The target was a phosphohistidine phosphatase.

Target sequence: MTNTERTLILLRHAKSDWTEFVVDIDRPLAERGRGQAPLAGRWLAGRSGPVDLAIVSPAQRARETWELVSAELATAPPARLDDRVYAASADRLLDVVREVPEDVGTVVLVGHNPGMEVLASHLAGQDVIMRTSGIAEFCVSGPWPELDAATATLRAVGRADGHGLG

Starting minibinder sequence: SANYYTYLRFRRVLRRFRRRMSRMPAEAVEVYRQLRRRVREYERSGGRLILIDHDYDLFDDLLYYLLRQ

Folding the sequences together gives this model.
Amino acid sequence: MTNTERTLILLRHAKSDWTEFVVDIDRPLAERGRGQAPLAGRWLAGRSGPVDLAIVSPAQRARETWELVSAELATAPPARLDDRVYAASADRLLDVVREVPEDVGTVVLVGHNPGMEVLASHLAGQDVIMRTSGIAEFCVSGPWPELDAATATLRAVGRADGHGLG
Amino acid sequence: SANYYTYLRFRRVLRRFRRRMSRMPAEAVEVYRQLRRRVREYERSGGRLILIDHDYDLFDDLLYYLLRQ
């Protein structure tokens, strides 16, 4: 794999279903969320270069989001469930990304707010809003263990609507 | 703190929604009530309540309805 540039994609899970009582980790996507996630997948599919690894929260809503997103990709990457991503702080999420193998050029992290929004804002050096199925894409100039605001540049942010990120 | 700025954003959206409530569907009004309850809990806690993923989900829904006006 030849990659002169690393890419980090932060993806917040799509809209969850709150109509029924369930243990939080088992909360599924709502119908609207099932419509959001494929649009995020189509946006990712239109980017240059494939996704090499997905790191996904074990929460059902995150797993379902990634299932729908990855179905839109030409090549589905290996996906790992990582318990540390569930309801994680930004610092915990940063630790997870810093452990990504060096041969991974593009990684997607599928997680939750507030941690996702705080991490995205930290790496961008400016306020970033992470809505359901929202994306923040960063160019990373150094190795994964050294990832921080100084090595990250925000390339795109928003929620896919079929026309781009809005 | 980041939690306080989140609270201010939530409070602002609740006020905007309230001004337009008569034009909103019943499901949006229910989302409004749920988020308002959480914001009131935050206020009663003196800012100690941590706003969580579900609260952000409600907020996103309210923005969705507002932007369609």
């Amino acid at each position: 794999m030849t990659n002169t540039e690393r890419t980090l994609i932060l993806l917040r899970h799509a809209k969850s279903d709150w109509t029924e009582f369930v243990v939080d980790i088992d909360r599924p996507l709502a119908e609207r969320g099932r419509g959001q996630a494929p649009l995020a997948g189509r946006w990712l599919a239109g980017r240059s270069g494939p996704v090499d690894l997905a790191i996904v929260s074990p929460a059902q809503r995150a797993r379902e989001t990634w299932e729908l997103v990855s179905a839109e990709l030409a090549t589905a990457p290996p996906a790992r469930l990582d318990d540390r991503v569930y309801a994680a702080s930004a610092d915990r999420l940063l630790d997870v990304v810093r452990e990504v193998p060096e041969d991974v050029g593009t990684v997607v992290l599928v997680g939750h707010n507030p941690g996702m929004e705080v991490l995205a804002s930290h790496l961008a050096g400016q306020d970033v809003i992470m809505r359901t199925s929202g994306i923040a894409e960063f160019c990373v100039s150094g190795p994964w263990p050294e990832l921080d605001a100084a090595t990250a540049t925000l390339r795109a942010v928003g929620r896919a609507d079929g026309h781009g990120l809005g | 703190s980041a939690n306080y700025y989140t609270y201010l954003r939530f409070r602002r959206v609740l006020r905007r929604f309230r001004r337009r409530m008569s034009r909103m569907p019943a499901e949006a009004v229910e989302v409004y009530r749920q988020l308002r309850r959480r914001v009131r809990e935050y206020e009663r806690s003196g800012g100690r309540l941590i706003l969580i993923d579900h609260d952000y989900d409600l907020f996103d829904d309210l923005l969705y309805y507002l932007l369609r006006q």

All structures and effects on binding described here were computed by a predictive model, and none was measured.

## Mutant 1: p.His54Tyr

According to the structural model, p.His54Tyr left binding essentially unaffected. Both histidine and tyrosine at this position in binder helix 3 rested against target Trp18, suggesting that either ring served about equally well. The starting sequence remained the working design.

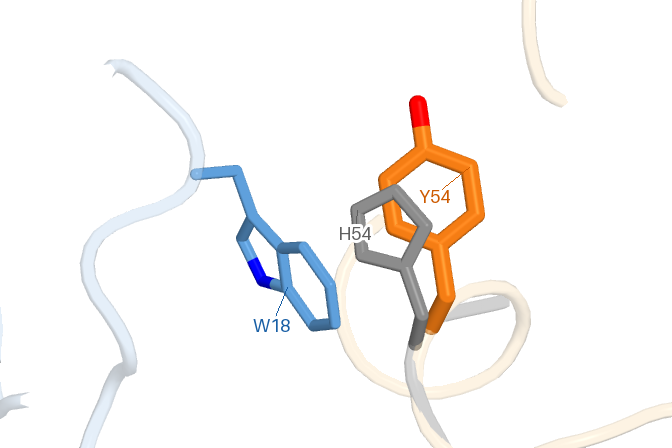
The p.His54Tyr substitution beside target Trp18, with the old side chain in gray, the new one in orange and the target in blue. Here and below, any dashes link polar atoms that lie close in one sampled model; only those that persist from model to model count as bonds in the text.

## Mutant 2: p.Asp60Leu/p.Asp61Ala

The p.Asp60Leu/p.Asp61Ala mutant was informative because it impaired predicted binding. In binder helix 3, Asp60 had formed salt bridges with target Arg32 and Arg159, packed against Arg131 and hydrogen-bonded to Thr132, while binder Asp61 had paired with target Lys15 and Arg32. The mutant could not be placed reliably and was set aside. Removing carboxylates from this basic surface was the likely cause, although the two substitutions were not separated.

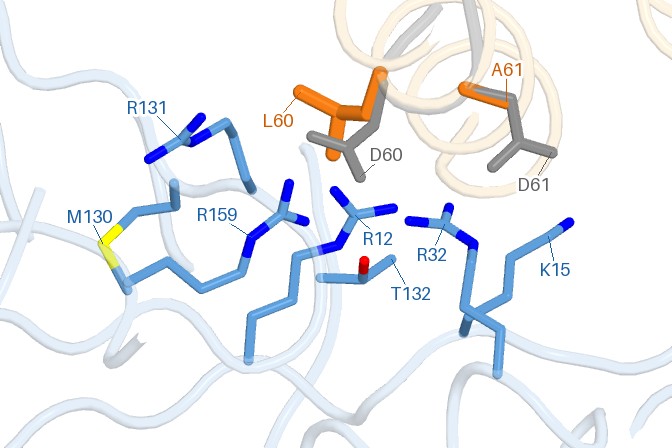
The p.Asp60Leu/p.Asp61Ala mutant laid onto the earlier pose, with target residues including Lys15, Arg32, Arg131 and Arg159.

## Mutant 3: p.Asp57Glu

Binding was evaluated for p.Asp57Glu, which was predicted to help. In binder helix 3, Asp57 had formed a salt bridge with target Lys15 and a hydrogen bond to Trp18. Glutamate kept the salt bridge, hydrogen-bonded to the backbone and side chain of target Ser16, and packed against Ser16, Trp18 and Thr132, plausibly because of its longer reach. Nearby, binder Asp60 gained a salt bridge with target Arg12 and lost its bonds to Thr132 and Arg159. This mutant became the working design.

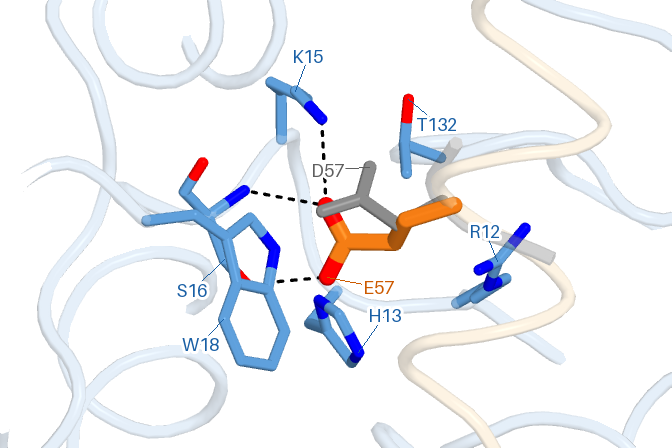
The p.Asp57Glu substitution among target residues including Lys15, Ser16, Trp18 and Thr132.

## Mutant 4: p.Tyr5Arg/p.His54Arg

The p.Tyr5Arg/p.His54Arg mutant was expected to bind much more strongly. Tyr5 in binder helix 1 had only grazed target Asp127, whereas arginine formed a salt bridge with it. Binder Arg54 lay against target Trp18, as histidine had. The new charge pair was the clearest change, but this comparison alone could not apportion the gain. Both substitutions were carried forward.

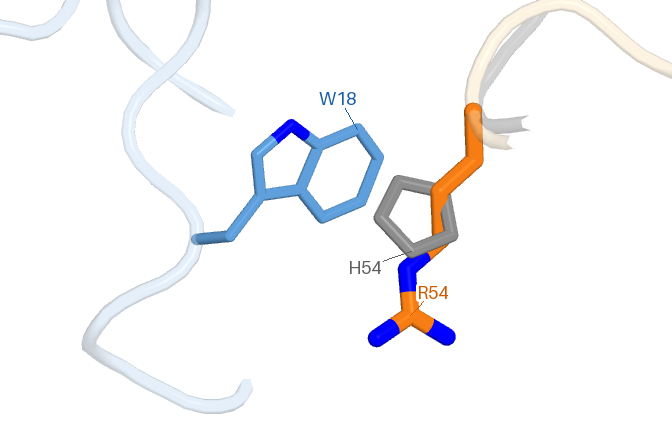
The p.His54Arg substitution next to target Trp18.

## Mutant 5: p.Arg54Thr

In the structural model, p.Arg54Thr greatly decreased binding. Binder Arg54 had packed against target Trp18, and with threonine the model found no dependable arrangement of the complex. A short, branched side chain may have been unable to cover the indole ring. Arginine was retained.

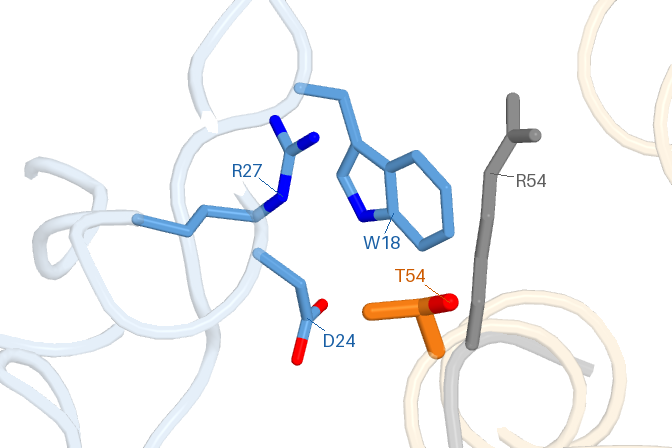
The p.Arg54Thr substitution with target Trp18, Asp24 and Arg27.

## Mutant 6: p.Arg54Trp

The p.Arg54Trp substitution merited attention because it severely impaired predicted binding. Tryptophan still packed against target Trp18, so the contacts did not explain the loss. Its bulky double ring may have fitted the site poorly. The working design was unchanged.

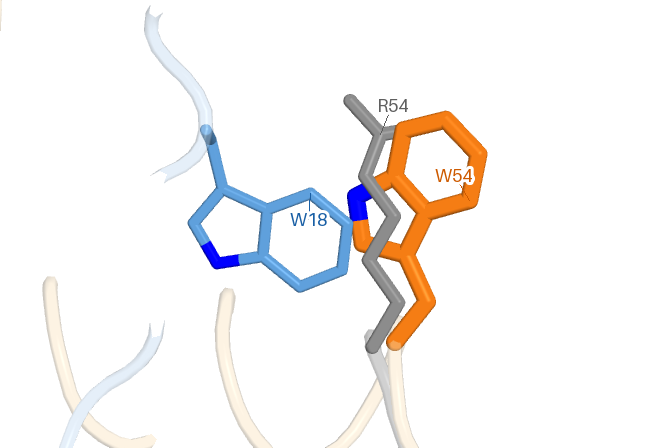
The p.Arg54Trp substitution alongside target Trp18.

## Mutant 7: p.Arg5Tyr

Binding was computed for the reversion p.Arg5Tyr, which hurt it. The salt bridge to target Asp127 disappeared, tyrosine found no stable partner, and binder Arg9 no longer packed against target Ile129. Because binder Arg54 was still present, this mutant isolated a contribution from Arg5, most likely through charge pairing. Arg5 was kept.

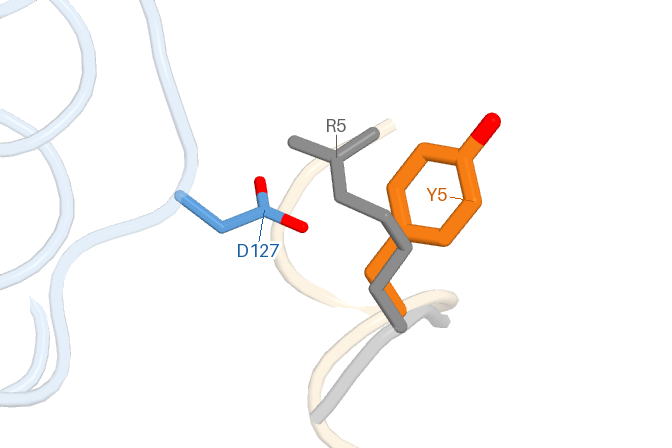
The p.Arg5Tyr substitution near target Asp127.

## Mutant 8: p.Ile52Phe/p.Glu57Asn

The p.Ile52Phe/p.Glu57Asn mutant was predicted to bind far less strongly. Ile52, in the binder loop before helix 3, had only brushed target Asn113 and Pro114. Binder Glu57, by contrast, had paired with target Lys15, hydrogen-bonded to Ser16 and Trp18, and packed against Thr132. The mutant yielded no trustworthy pose and was dropped. Asparagine, being shorter and neutral, probably could not sustain that network, but an effect of the phenylalanine could not be excluded.

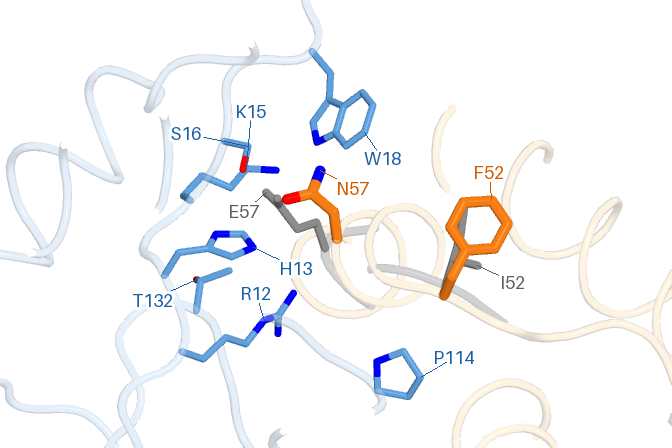
The p.Ile52Phe/p.Glu57Asn substitutions with target residues including Lys15, Ser16, Trp18 and Pro114.

## Mutant 9: p.Leu51Ser/p.Leu67Tyr

According to the model, p.Leu51Ser/p.Leu67Tyr sharply decreased binding. In the binder loop, serine at position 51 made the same marginal contact with target Pro114 as leucine. Near the end of helix 3, Leu67 had lightly touched target Arg131, whereas tyrosine made no persistent contact. Elsewhere, binder Asp53 lost its backbone-to-backbone hydrogen bond with target Asn113, and binder Tyr64 lost its packing against target Arg32. These losses suggested an indirect disturbance of helix 3 that could not be assigned to either substitution, and neither was kept.

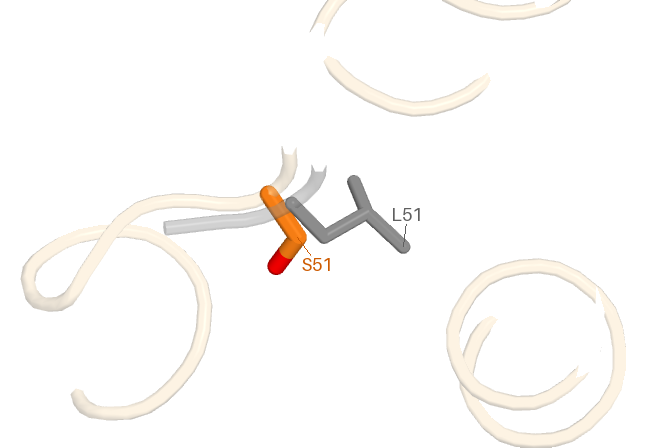
The p.Leu51Ser substitution, with no target residue near enough to be drawn.

## Mutant 10: p.Thr6Ile

The p.Thr6Ile substitution was of interest because it greatly impaired modelled binding. Both residues at this position in binder helix 1 made only glancing contact with target Glu117, leaving the result unexplained by the contacts. A larger, nonpolar side chain may have been unfavorable beside that carboxylate. Threonine stayed in the working design.

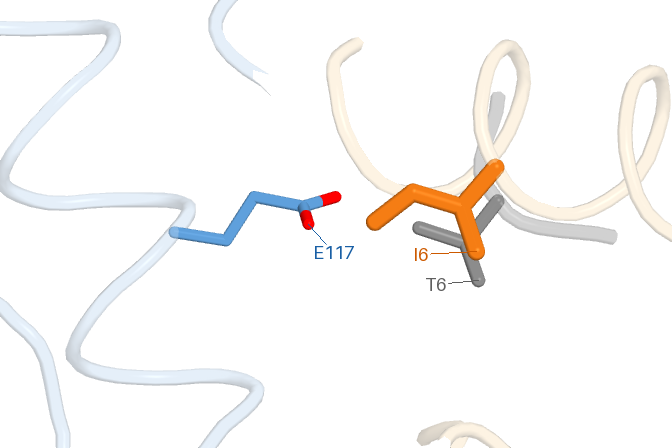
The p.Thr6Ile substitution beside target Glu117.

## Mutant 11: p.Leu51Phe

Binding was evaluated for p.Leu51Phe, which helped it in the prediction. Like leucine, phenylalanine in this binder loop scarcely reached target Pro114, so no new contact accounted for the gain. One possibility was that a larger hydrophobic residue steadied the loop leading into helix 3, which would also fit the poor result of the double mutant containing Ser51. Phe51 joined the working design.

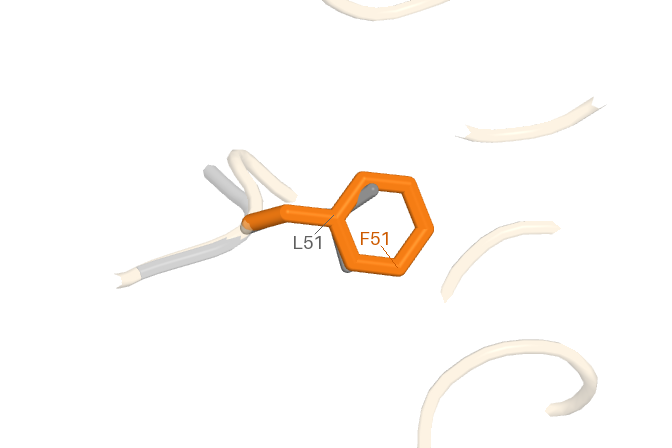
The p.Leu51Phe substitution, with no target residue close enough to appear.

## Mutant 12: p.Tyr56Ser

The p.Tyr56Ser mutant was expected to bind much less strongly. Tyr56 in binder helix 3 had packed against target Asn113 and Pro114, whereas serine reached only Asn113. Binder Arg9 and Asp60 also lost their packing against target Ile129 and Arg131, respectively, and binder Asp53 lost a hydrogen bond to the target Asn113 backbone. A new contact between binder Ala2 and target Val118 did not compensate. The ring thus appeared to help seat the wider interface, and tyrosine was retained.

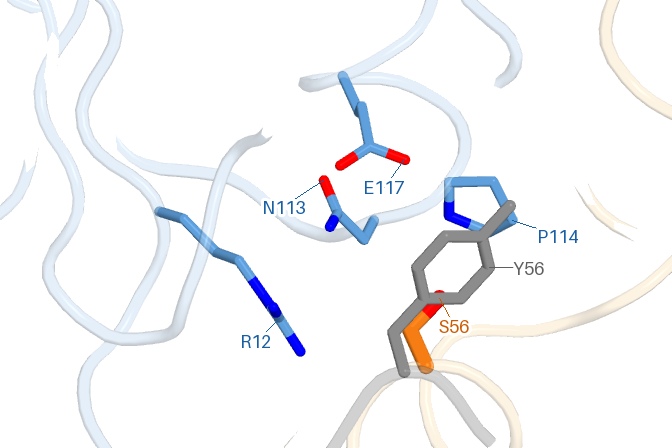
The p.Tyr56Ser substitution with target Arg12, Asn113, Pro114 and Glu117.

## Mutant 13: p.Tyr56Leu/p.Asp60Lys

The structural model indicated that p.Tyr56Leu/p.Asp60Lys greatly decreased binding. In the working design, binder Tyr56 lay against target Asn113 and Pro114, while binder Asp60 formed salt bridges with target Arg12 and Arg131 and hydrogen bonds with Arg131 and the Thr132 backbone. The mutant could not be positioned with confidence and was discarded. Repulsion between lysine and the target arginines was a plausible cause, as was loss of the aromatic ring.

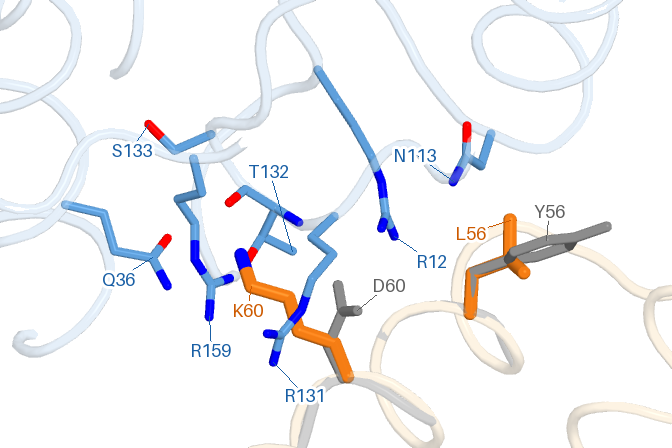
The p.Tyr56Leu/p.Asp60Lys mutant laid onto the earlier pose, with target residues including Arg12, Asn113, Arg131 and Thr132.

## Mutant 14: p.Leu67Glu

The p.Leu67Glu substitution was informative because it improved predicted binding. Where leucine in binder helix 3 had only skimmed target Arg131, glutamate formed a salt bridge. Binder Glu57 lost its salt bridge with target Lys15, but extending the acidic face of the helix apparently outweighed that cost. Glu67 was carried forward.

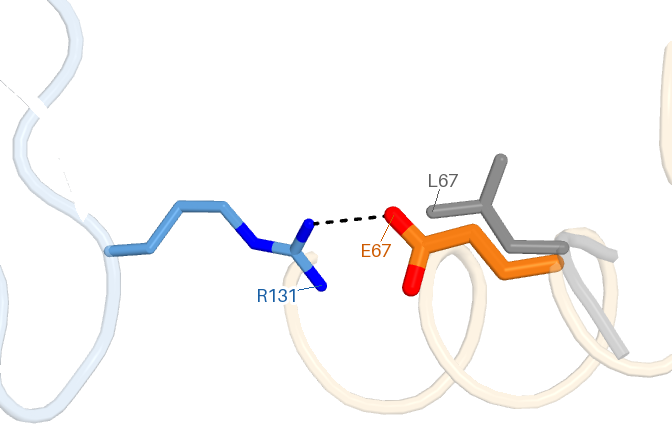
The p.Leu67Glu substitution next to target Arg131.

## Mutant 15: p.Asp53Ala

Binding was computed for p.Asp53Ala, which hurt it severely. At the start of binder helix 3, Asp53 had formed salt bridges with target Arg12 and Arg61 and hydrogen bonds with His13, His112 and the Asn113 backbone. Such a cluster of arginines and histidines is well suited to an anion, and alanine kept only faint contact with target Asn113 and Pro114. Binder Glu57 regained its salt bridge with target Lys15 but stopped packing against Thr132, and binder Asp60 lost its backbone hydrogen bond to target Arg131. The aspartate appeared to anchor the helix and was retained.

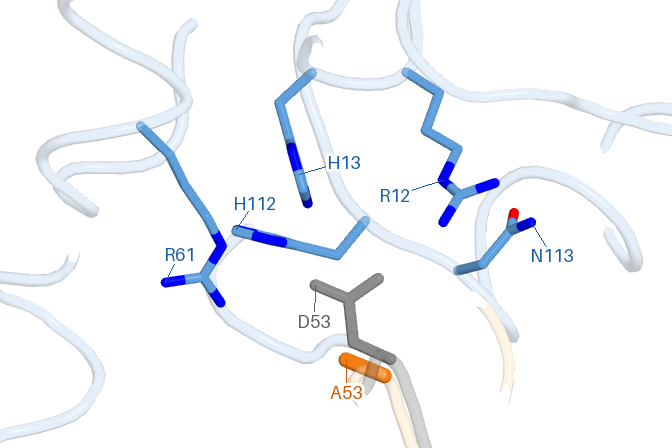
The p.Asp53Ala substitution among target Arg12, His13, Arg61, His112 and Asn113.

## Mutant 16: p.Arg54Phe

The p.Arg54Phe mutant was predicted to bind about as strongly as the working design. Phenylalanine preserved the packing against target Trp18, while target Lys15 gained a salt bridge with binder Glu57 and packing with binder Asp61. A flat group of moderate size therefore seemed to matter more here than positive charge. With no clear gain, Arg54 was kept.

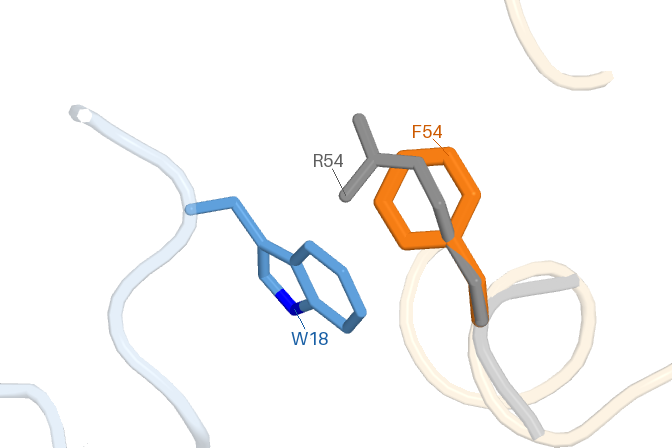
The p.Arg54Phe substitution beside target Trp18.

## The final design and the target's preferences

The best design overall was mutant 14, which carried p.Tyr5Arg/p.Leu51Phe/p.His54Arg/p.Asp57Glu/p.Leu67Glu. Its predicted binding was far better than that of the starting design, and its interface was modelled with confidence.

Final sequence: SANYRTYLRFRRVLRRFRRRMSRMPAEAVEVYRQLRRRVREYERSGGRLIFIDRDYELFDDLLYYLERQ

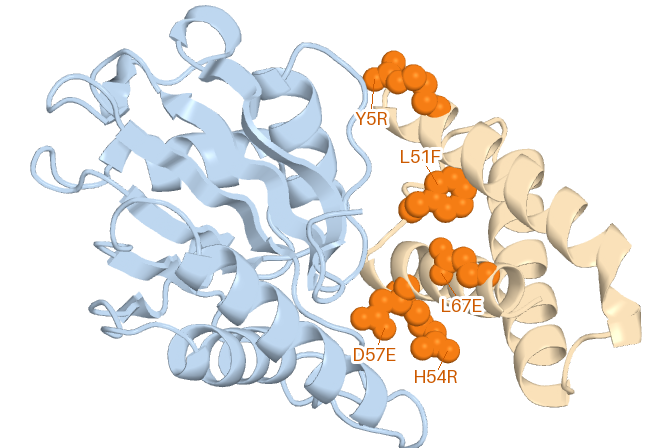
The whole final complex, with the target in pale blue, the binder in pale orange and the side chains that differ from the start as orange spheres.

Above all, the predictions favored an acidic face on binder helix 3, matched to the target's basic surface. Binder Asp53 occupied the site formed by target Arg12, His13, Arg61 and His112, and glutamate was preferred to aspartate at position 57, where it reached target Ser16. Binder Asp60 paired with target Arg12 and Arg131, binder Asp61 with target Lys15 and Arg32, and binder Glu67 with target Arg131, although positions 60 and 61 were altered only in double mutants. On helix 1 the favored charge was reversed, with binder Arg5 meeting target Asp127 and binder Arg9, which was never varied, meeting target Glu117.

For packing, the predictions favored binder Tyr56 against target Asn113 and Pro114, and arginine or phenylalanine at binder position 54 against target Trp18. They also preferred Phe51 and Thr6 in the binder, although neither made much contact with the target. The changes to avoid in the binder, on this computed evidence, were neutralizing or reversing the interface carboxylates of helix 3, removing the ring at position 56, placing threonine or tryptophan at position 54, and introducing isoleucine at position 6.